# Reading an antibody interface with an AlpA family regulator

The starting design is an antibody Fv, a pair of heavy and light variable domains, set against an AlpA family phage regulatory protein from Xanthomonadales.

Target sequence: MSAAQNIPWEHRAIGAEEVGQILGLAPRTVLETVACRPDFPIRLTMRPATWVAGEVVEWRDRNRAGLPKGRKR

Starting design: VH: QVQLVQSGAEVKKPGASVKVSCKASGYTFTRGYAHWVRQAPGQGLEWMGRIYLQTGITKYAPRLQDRVTMTRDTSTSTVYMELSSLRSEDTAVYYCARDLRVVRSAFEYWGQGTTVTVSS VL: DVVMTQSPLSLPVTLGQPASISCKSSQSLLYLRGINFLNWFQQRPGQSPRRLIYEGSNRASGVPDRFSGSGSGTDFTLKISRVEAEDVGVYYCMQNLFYPLTFGQGTRLEIK

Here is the predicted structure of the unmutated complex.
């Protein structure tokens, strides 16, 4: 459940649901569009797809103007 | 070329504050963290804290969090560390250090150091 | 706080001979698919620290191949295969997995 309790937030492994919460996007949109961009953080695991939280946030902060339309659903 | 150039040496009295600057060049300033590390004479290295340069959000070592403030000015590509209520044991060389990444940030680049002497 | 313990603290070495420095962490530094969050730095007299090794075993850019890092989890070693005069200085291990970031006490390498 909360396996990353003592790990700093930037080192936590997060899935498409949590990436979607960070980016304001549905998990499907994350997987189909944003995660396919060459500049998006490299996956930490493939099945299930996970990413390092700090890298996603850093990417978000560099790319705020470039986020896909409809991130609110 | 990446460079970190720090402000000059300071002599302070106990109870005063010091603000050390670190000017960055040769890369995109807002990427990654800037860290501050200090070294008392003849002693080892002590991590003081870091600042995320994109947002200005900080994390400080618990021993110092009541006295240290880190800020940045993106228009001048400069990071600052201010230490208040100085004591003689704050006499040290203060280094800024950077990595371009947030995750696994590990002091790829170092400033030249700023000597701060606190004496009565 | 994660305690980093180095040994020896003083290391006299004959030129051309190998040197080995141990670093032990109070917690495992192995995370994120087998990455060790352990770094080695060299500080020559009067200079800023310089990164030698990151992620336990990867040499930083410009570091001679006589420097190598090994170990995993809690036990790490820095080796210098053949010590040169320019290697004089203090060597620090540092963990970057947990806040606060913490350094070992340092190992002073000297030429006999």

Every structure and outcome here is computed, so each is a plausible prediction that no measurement has checked. Binder residues carry H: or L: for the heavy or light chain, and target residues have no prefix. Numbering is sequential along each chain and follows no antibody scheme.

In the heavy chain, H:Tyr33 hydrogen bonds to Glu10 and H:Gln54 rests on Asp61. From the CDR-H3 loop, H:Val102 meets Glu10 and Glu58, while H:Val103 lies against Glu10, His11, Val52, Gly54 and Glu55.

In the light chain, L:Tyr31, L:Phe37 and L:Leu97 gather around His11, and L:Leu32 covers Leu44 and Val52. L:Phe98 touches Asn6 and Ile7, and L:Tyr99 reaches Pro8 and Glu10. Each variant is made from, and compared with, the best design so far, called the incumbent.

## The CDR1 loops and CDR-L3

Does H:Gly32Ser sacrifice predicted binding strength? Yes, strength is lost, and the starting design remains the incumbent. This CDR-H1 glycine has no lasting contact with the target, yet the serine variant cannot be placed reliably. Contacts do not explain the loss, though the loop may need glycine's small size or backbone freedom.

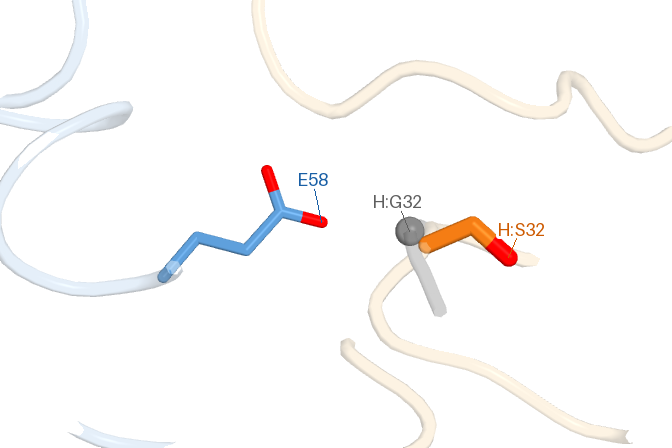
H:Gly32Ser near Glu58, with the old side chain in gray, the new one in orange and the target in blue. These views use one predicted model apiece and draw its polar contacts as dashes; only those that persist from model to model count as bonds in the text.

What is the predicted effect of L:Tyr99Asn on binding? Neutral, so the tyrosine stays. In CDR-L3 it lies against Pro8 and Glu10 and hydrogen bonds to the latter. Asparagine keeps the Pro8 contact, loses Glu10 and forms a backbone-to-backbone hydrogen bond with Asn6. The gain and loss may roughly cancel.

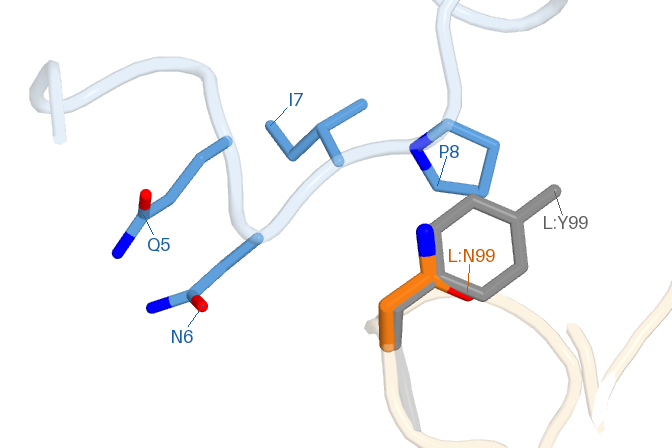
L:Tyr99Asn beside target residues Gln5, Asn6, Ile7 and Pro8.

True or false: L:Arg33Leu makes the design a weaker binder in the model. True, it is predicted to weaken, and the mutation is dropped. The CDR-L1 arginine only grazes Arg43 and Leu44, and with leucine the binding position is uncertain. Such faint contacts explain little, but a long, charged side chain may suit this spot better than a hydrophobic one.

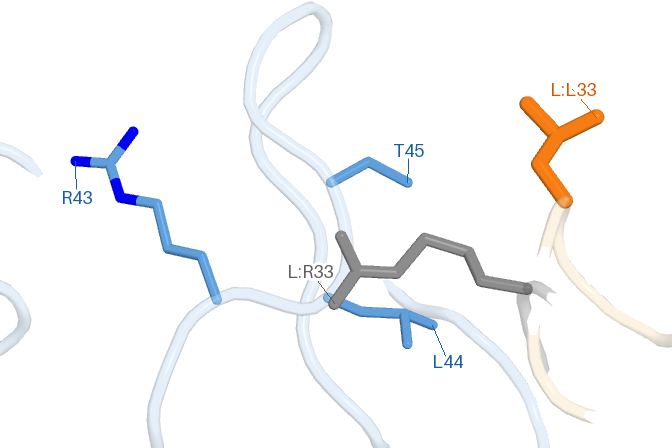
L:Arg33Leu with target residues Arg43, Leu44 and Thr45.

Will L:Leu97Tyr let the binder engage the target more strongly? No, less strongly, according to the prediction, so leucine is kept. This CDR-L3 residue hydrogen bonds to His11 through its backbone. Tyrosine could in principle do the same, but the variant has no dependable placement. Its larger ring may crowd the loop out of position.

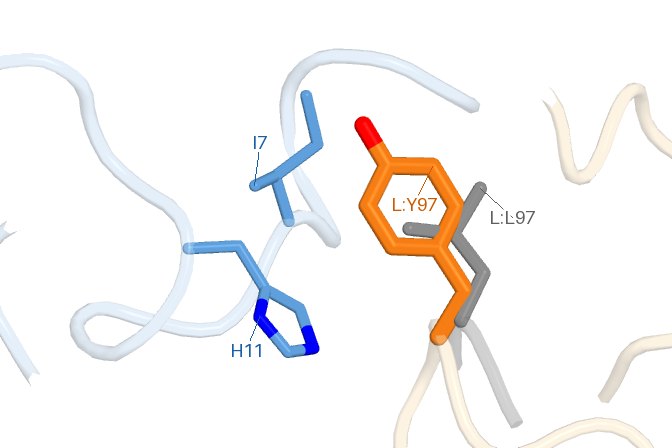
L:Leu97Tyr with target residues Ile7 and His11.

## The heavy chain near Glu58 and Asp61

Does H:Arg101Thr give up binding strength? No, computed strength is preserved, though without a gain the incumbent stands. The CDR-H3 arginine only brushes Glu58, whereas threonine hydrogen bonds to it. That bond may simply make up for removing a positive charge near an acidic helix.

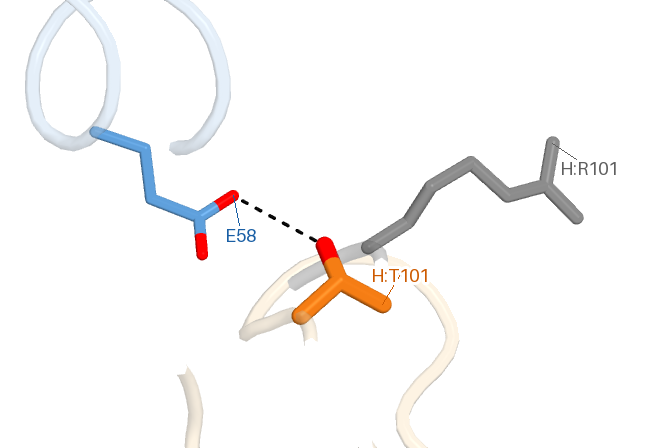
H:Arg101Thr next to the target's Glu58.

How does H:Gln54Tyr affect modelled binding? Neutrally, and glutamine is retained. Either side chain rests on Asp61 from CDR-H2. Elsewhere, L:Leu97 picks up contact with Ile7 while H:Val102 loses contact with Glu10. The aromatic ring seems to offer no net advantage over the amide.

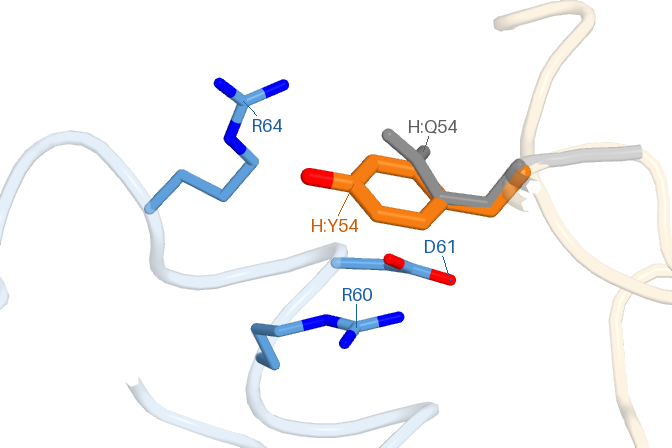
H:Gln54Tyr with target residues Arg60, Asp61 and Arg64.

True or false: H:Leu100Trp weakens the binder. False; predicted binding barely shifts, and the incumbent is unchanged. This CDR-H3 leucine just skims Glu58, and tryptophan makes no consistent target contact. Extra hydrophobic surface probably earns nothing when it does not meet the target.

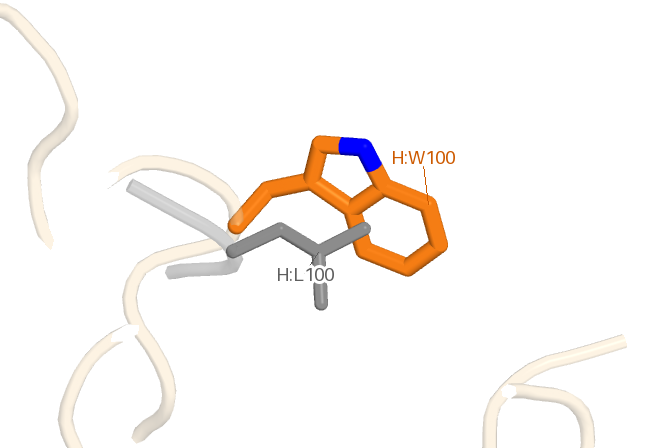
H:Leu100Trp, with no target residue close enough to be drawn.

## Aromatic rings around Trp9, Glu10 and His11

Will L:Tyr31Thr give the binder a stronger hold? No, a weaker one is expected, and tyrosine stays. From CDR-L1, the tyrosine leans on His11 and hydrogen bonds to its backbone. The model cannot settle on a position for the threonine variant. Threonine also has a hydroxyl, but probably lacks the necessary reach and broad packing face.

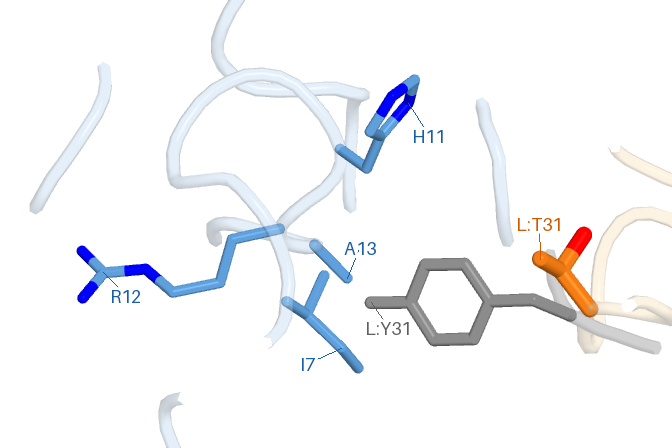
L:Tyr31Thr with target residues Ile7, His11, Arg12 and Ala13.

Does H:Tyr33Phe sacrifice binding strength? No, predicted strength improves, and this variant becomes the incumbent. Removing the hydroxyl ends this CDR-H1 residue's hydrogen bond to Glu10, and the ring instead packs against both Trp9 and Glu10. A buried hydroxyl must repay the cost of shedding water, so a plain ring may sit more comfortably against the tryptophan and the glutamate's carbon chain.

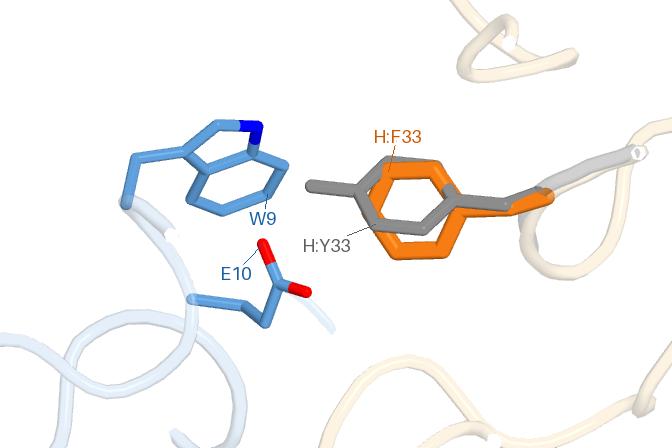
H:Tyr33Phe beside target residues Trp9 and Glu10.

What is the computed effect of H:Tyr52Val? Negative, so it is not carried forward. In the incumbent, this CDR-H2 tyrosine also lies against Trp9, while the valine variant has no trustworthy binding geometry. A short, branched side chain probably cannot reproduce the tyrosine's fit against the indole ring.

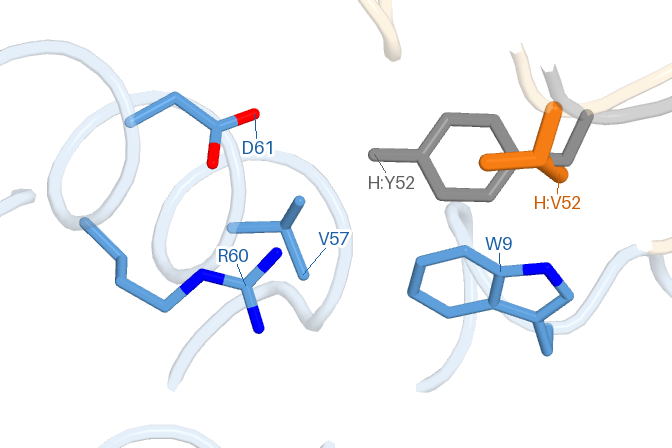
H:Tyr52Val with target residues Trp9, Val57, Arg60 and Asp61.

## Packing on the target's helices and N-terminal stretch

True or false: H:Val102Lys together with L:Phe98Thr makes a weaker binder. True, far weaker by prediction, and neither mutation is kept. In the incumbent, H:Val102 sits against Glu10 and Glu58, with a backbone hydrogen bond to Glu58, and L:Phe98 covers Ala3 and Ile7. The variant yields no reliable complex.

Lysine might look attractive beside glutamates, but the pair replaces hydrophobic packing groups in both chains. That is a plausible cause, although the loss cannot be assigned to either mutation alone.

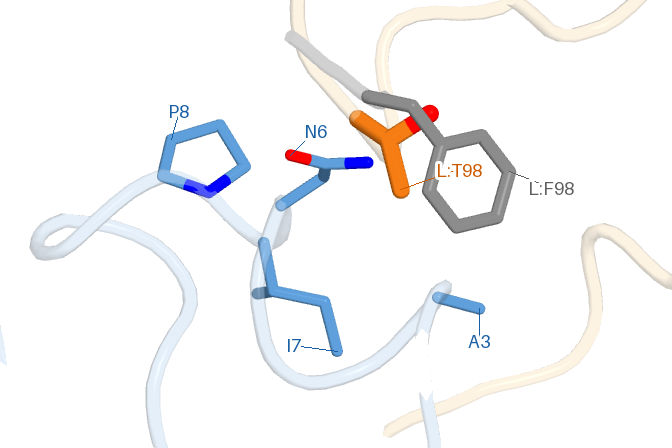
L:Phe98Thr with target residues Ala3, Asn6, Ile7 and Pro8.

Will H:Phe33Leu with H:Tyr52Trp let the binder engage more strongly? No, modelled engagement is weaker, and the incumbent holds. Both existing rings touch Trp9, and the placement becomes doubtful once they are replaced. Shrinking one side chain while enlarging the other may spoil their shared fit, but this variant does not separate their effects.

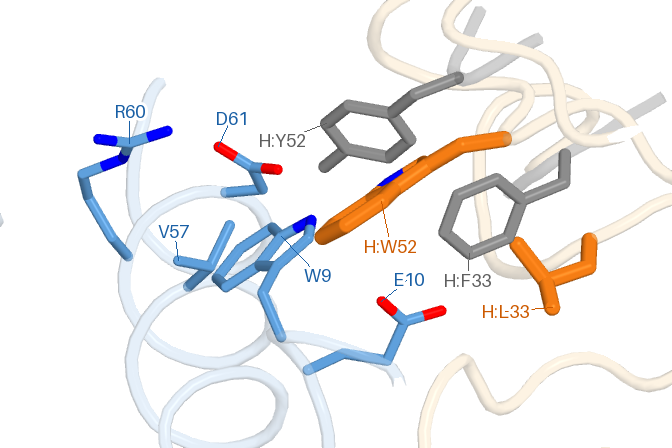
H:Phe33Leu and H:Tyr52Trp with target residues Trp9, Glu10, Val57, Arg60 and Asp61.

Does pairing H:Val103Tyr with L:Phe37Leu cost binding strength? Yes, a great deal in the prediction, and both are discarded. In the incumbent, H:Val103 nestles against Val52, Gly54 and Glu55, while L:Phe37 in CDR-L1 rests on His11. The variant's contacts cannot be read with confidence. Tyrosine may be too bulky, leucine may cover His11 poorly, or both.

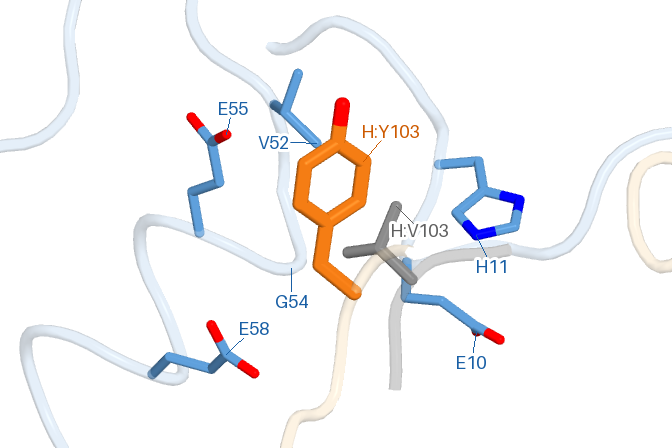
H:Val103Tyr among target residues Glu10, His11, Val52, Gly54, Glu55 and Glu58.

What verdict describes the predicted effect of H:Val103Leu? Positive, and it joins H:Tyr33Phe in the incumbent. Leucine keeps valine's contacts with Gly54 and Glu55, exchanges Val52 for Glu10, and hydrogen bonds to Glu58 through its backbone. Elsewhere, H:Gln54 gains hydrogen bonds to Arg60 and Asp61, and H:Arg101 forms a salt bridge with Glu58.

Because Gly54 has no side chain, it may leave a hollow on the helix that a modestly longer aliphatic group fills well. The new polar contacts suggest that the heavy chain also seats better as a whole.

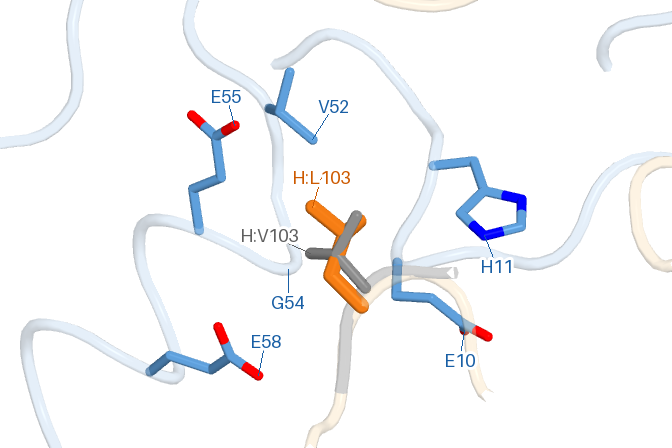
H:Val103Leu among target residues Glu10, His11, Val52, Gly54, Glu55 and Glu58.

True or false: H:Tyr52Trp on its own weakens binding. True, computed binding is far weaker, so tyrosine remains. Its packing against Trp9 gives way to a complex the model cannot define reliably. With both the smaller valine and the larger tryptophan faring worse, the site appears to select for size and shape as much as for an aromatic surface.

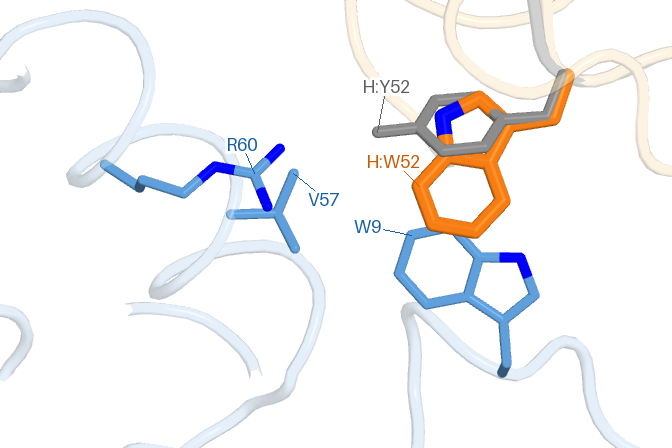
H:Tyr52Trp with target residues Trp9, Val57 and Arg60.

## The light chain along Asn6, Ile7 and Pro8

Will L:Leu97Gly let the binder grip more strongly? No, much less strongly in the model, and it is rejected. In this incumbent, the leucine makes only glancing contact with Asn6, Ile7, Pro8 and His11, yet the glycine variant finds no convincing placement. Those contacts hardly explain so large a loss. Since tyrosine also fares worse, leucine may be the size that supports the shape of CDR-L3.

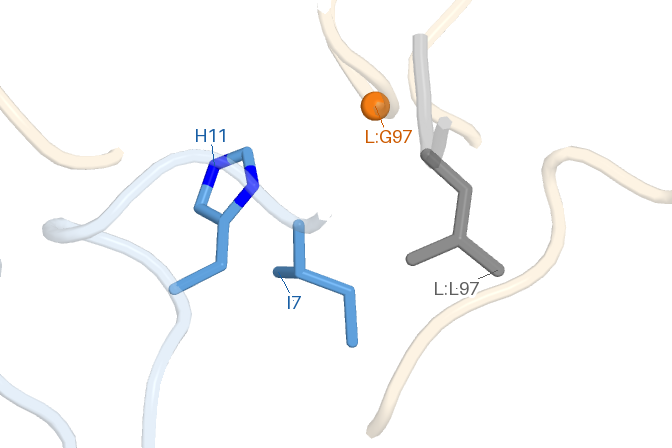
L:Leu97Gly with target residues Ile7 and His11.

Do L:Tyr99Phe and L:Leu101Phe together sacrifice binding strength? No, predicted strength improves, and both enter the incumbent. L:Phe99 keeps the backbone-to-backbone hydrogen bond with Asn6 and the contacts with Ile7 and Pro8, though it no longer packs against Asn6. L:Phe101 reaches Pro8, whereas leucine has no stable target contact.

Elsewhere, H:Leu103 adds packing against Glu58, L:Leu32 moves from His11 and Val52 to Arg12 and Ala13, and H:Gln54 loses its hydrogen bond to Asp61. Aromatic faces often pack well on proline, which may contribute, but the credit belongs to the pair.

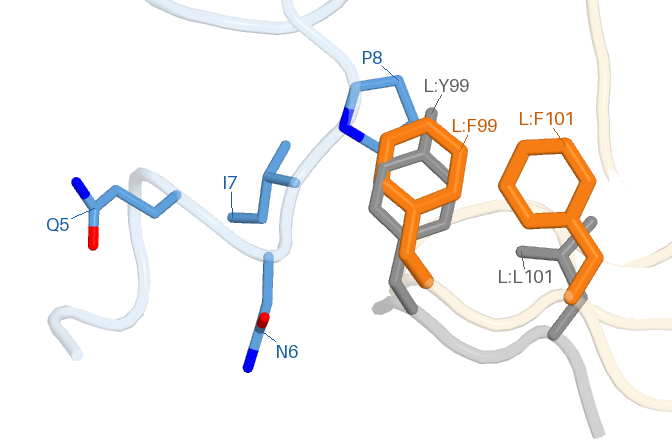
L:Tyr99Phe and L:Leu101Phe beside target residues Gln5, Asn6, Ile7 and Pro8.

What is the expected effect of L:Tyr31Ile with L:Phe99Tyr? Negative, so the incumbent stays. L:Tyr31 by now lies against Ile7, which isoleucine scarcely reaches. L:Tyr99 retains the phenylalanine's contacts and adds packing and hydrogen bonding with Asn6. Meanwhile, L:Leu32 returns from Arg12 and Ala13 to His11 and Val52, and L:Arg33 loses contact with Val52.

Loss of the ring at L:31 would fit the earlier threonine result, although neither mutation is isolated here.

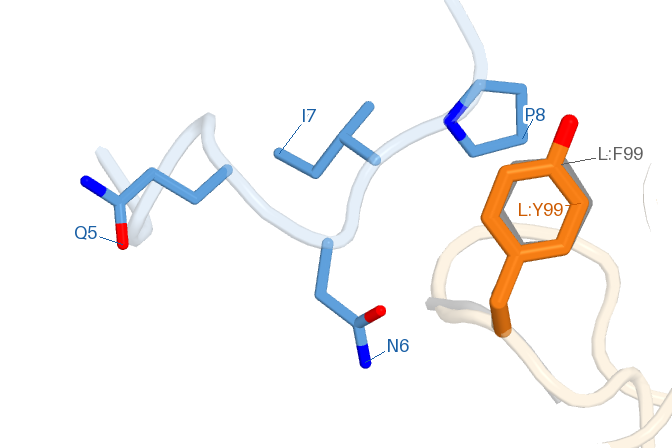
L:Phe99Tyr beside target residues Gln5, Asn6, Ile7 and Pro8.

## The whole interface

The best design carries H:Tyr33Phe, H:Val103Leu, L:Tyr99Phe and L:Leu101Phe. It is predicted to bind far better than the starting design, and its interface is modelled with moderate confidence.

Final design: VH: QVQLVQSGAEVKKPGASVKVSCKASGYTFTRGFAHWVRQAPGQGLEWMGRIYLQTGITKYAPRLQDRVTMTRDTSTSTVYMELSSLRSEDTAVYYCARDLRVLRSAFEYWGQGTTVTVSS VL: DVVMTQSPLSLPVTLGQPASISCKSSQSLLYLRGINFLNWFQQRPGQSPRRLIYEGSNRASGVPDRFSGSGSGTDFTLKISRVEAEDVGVYYCMQNLFFPFTFGQGTRLEIK

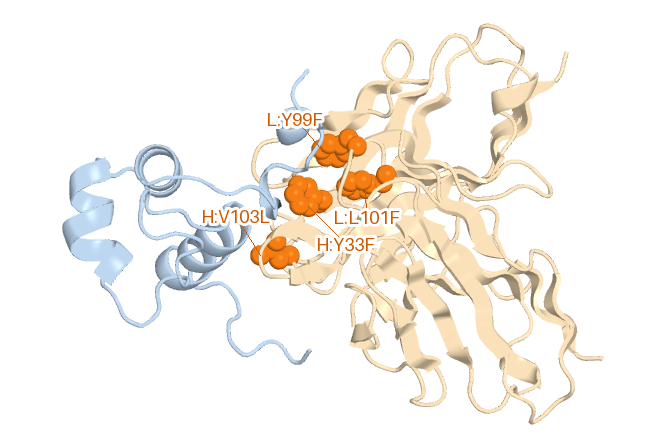
The whole final complex, with the target in pale blue, the binder in pale orange and the side chains that differ from the start as orange spheres.

The predictions favor closely fitted rings along the target's Ile7 to His11 stretch. H:Phe33 and H:Tyr52 meet Trp9, with phenylalanine preferred to tyrosine at H:33, and tyrosine preferred to valine or tryptophan at H:52. L:Tyr31, L:Phe98, L:Phe99 and L:Phe101 cover Ile7 and Pro8 between them, while L:Phe37 meets His11. L:99 appears more forgiving, since asparagine is tolerated there in the starting design.

On the helix bearing Gly54 and Glu58, the predictions favor aliphatic side chains, with leucine at H:103 beside H:Val102, both offering backbone hydrogen bonds to Glu58. Arginines complement the acidic surface: H:Arg50 pairs with Glu10, H:Arg101 with Glu58 and L:Arg33 with Glu55. L:Arg33 also hydrogen bonds to the backbones of Ile42 and Arg43, which a leucine side chain could not do.

The modelled results argue for keeping H:Gly32 and L:Leu97 despite their sparse contacts, and against shortening L:Tyr31, resizing H:Tyr52 or making H:102 and L:98 polar together. Added bulk or an extra hydrogen bond does not reliably help. What the predictions reward is a modest adjustment of hydrophobic shape, with the surrounding arginines left in place.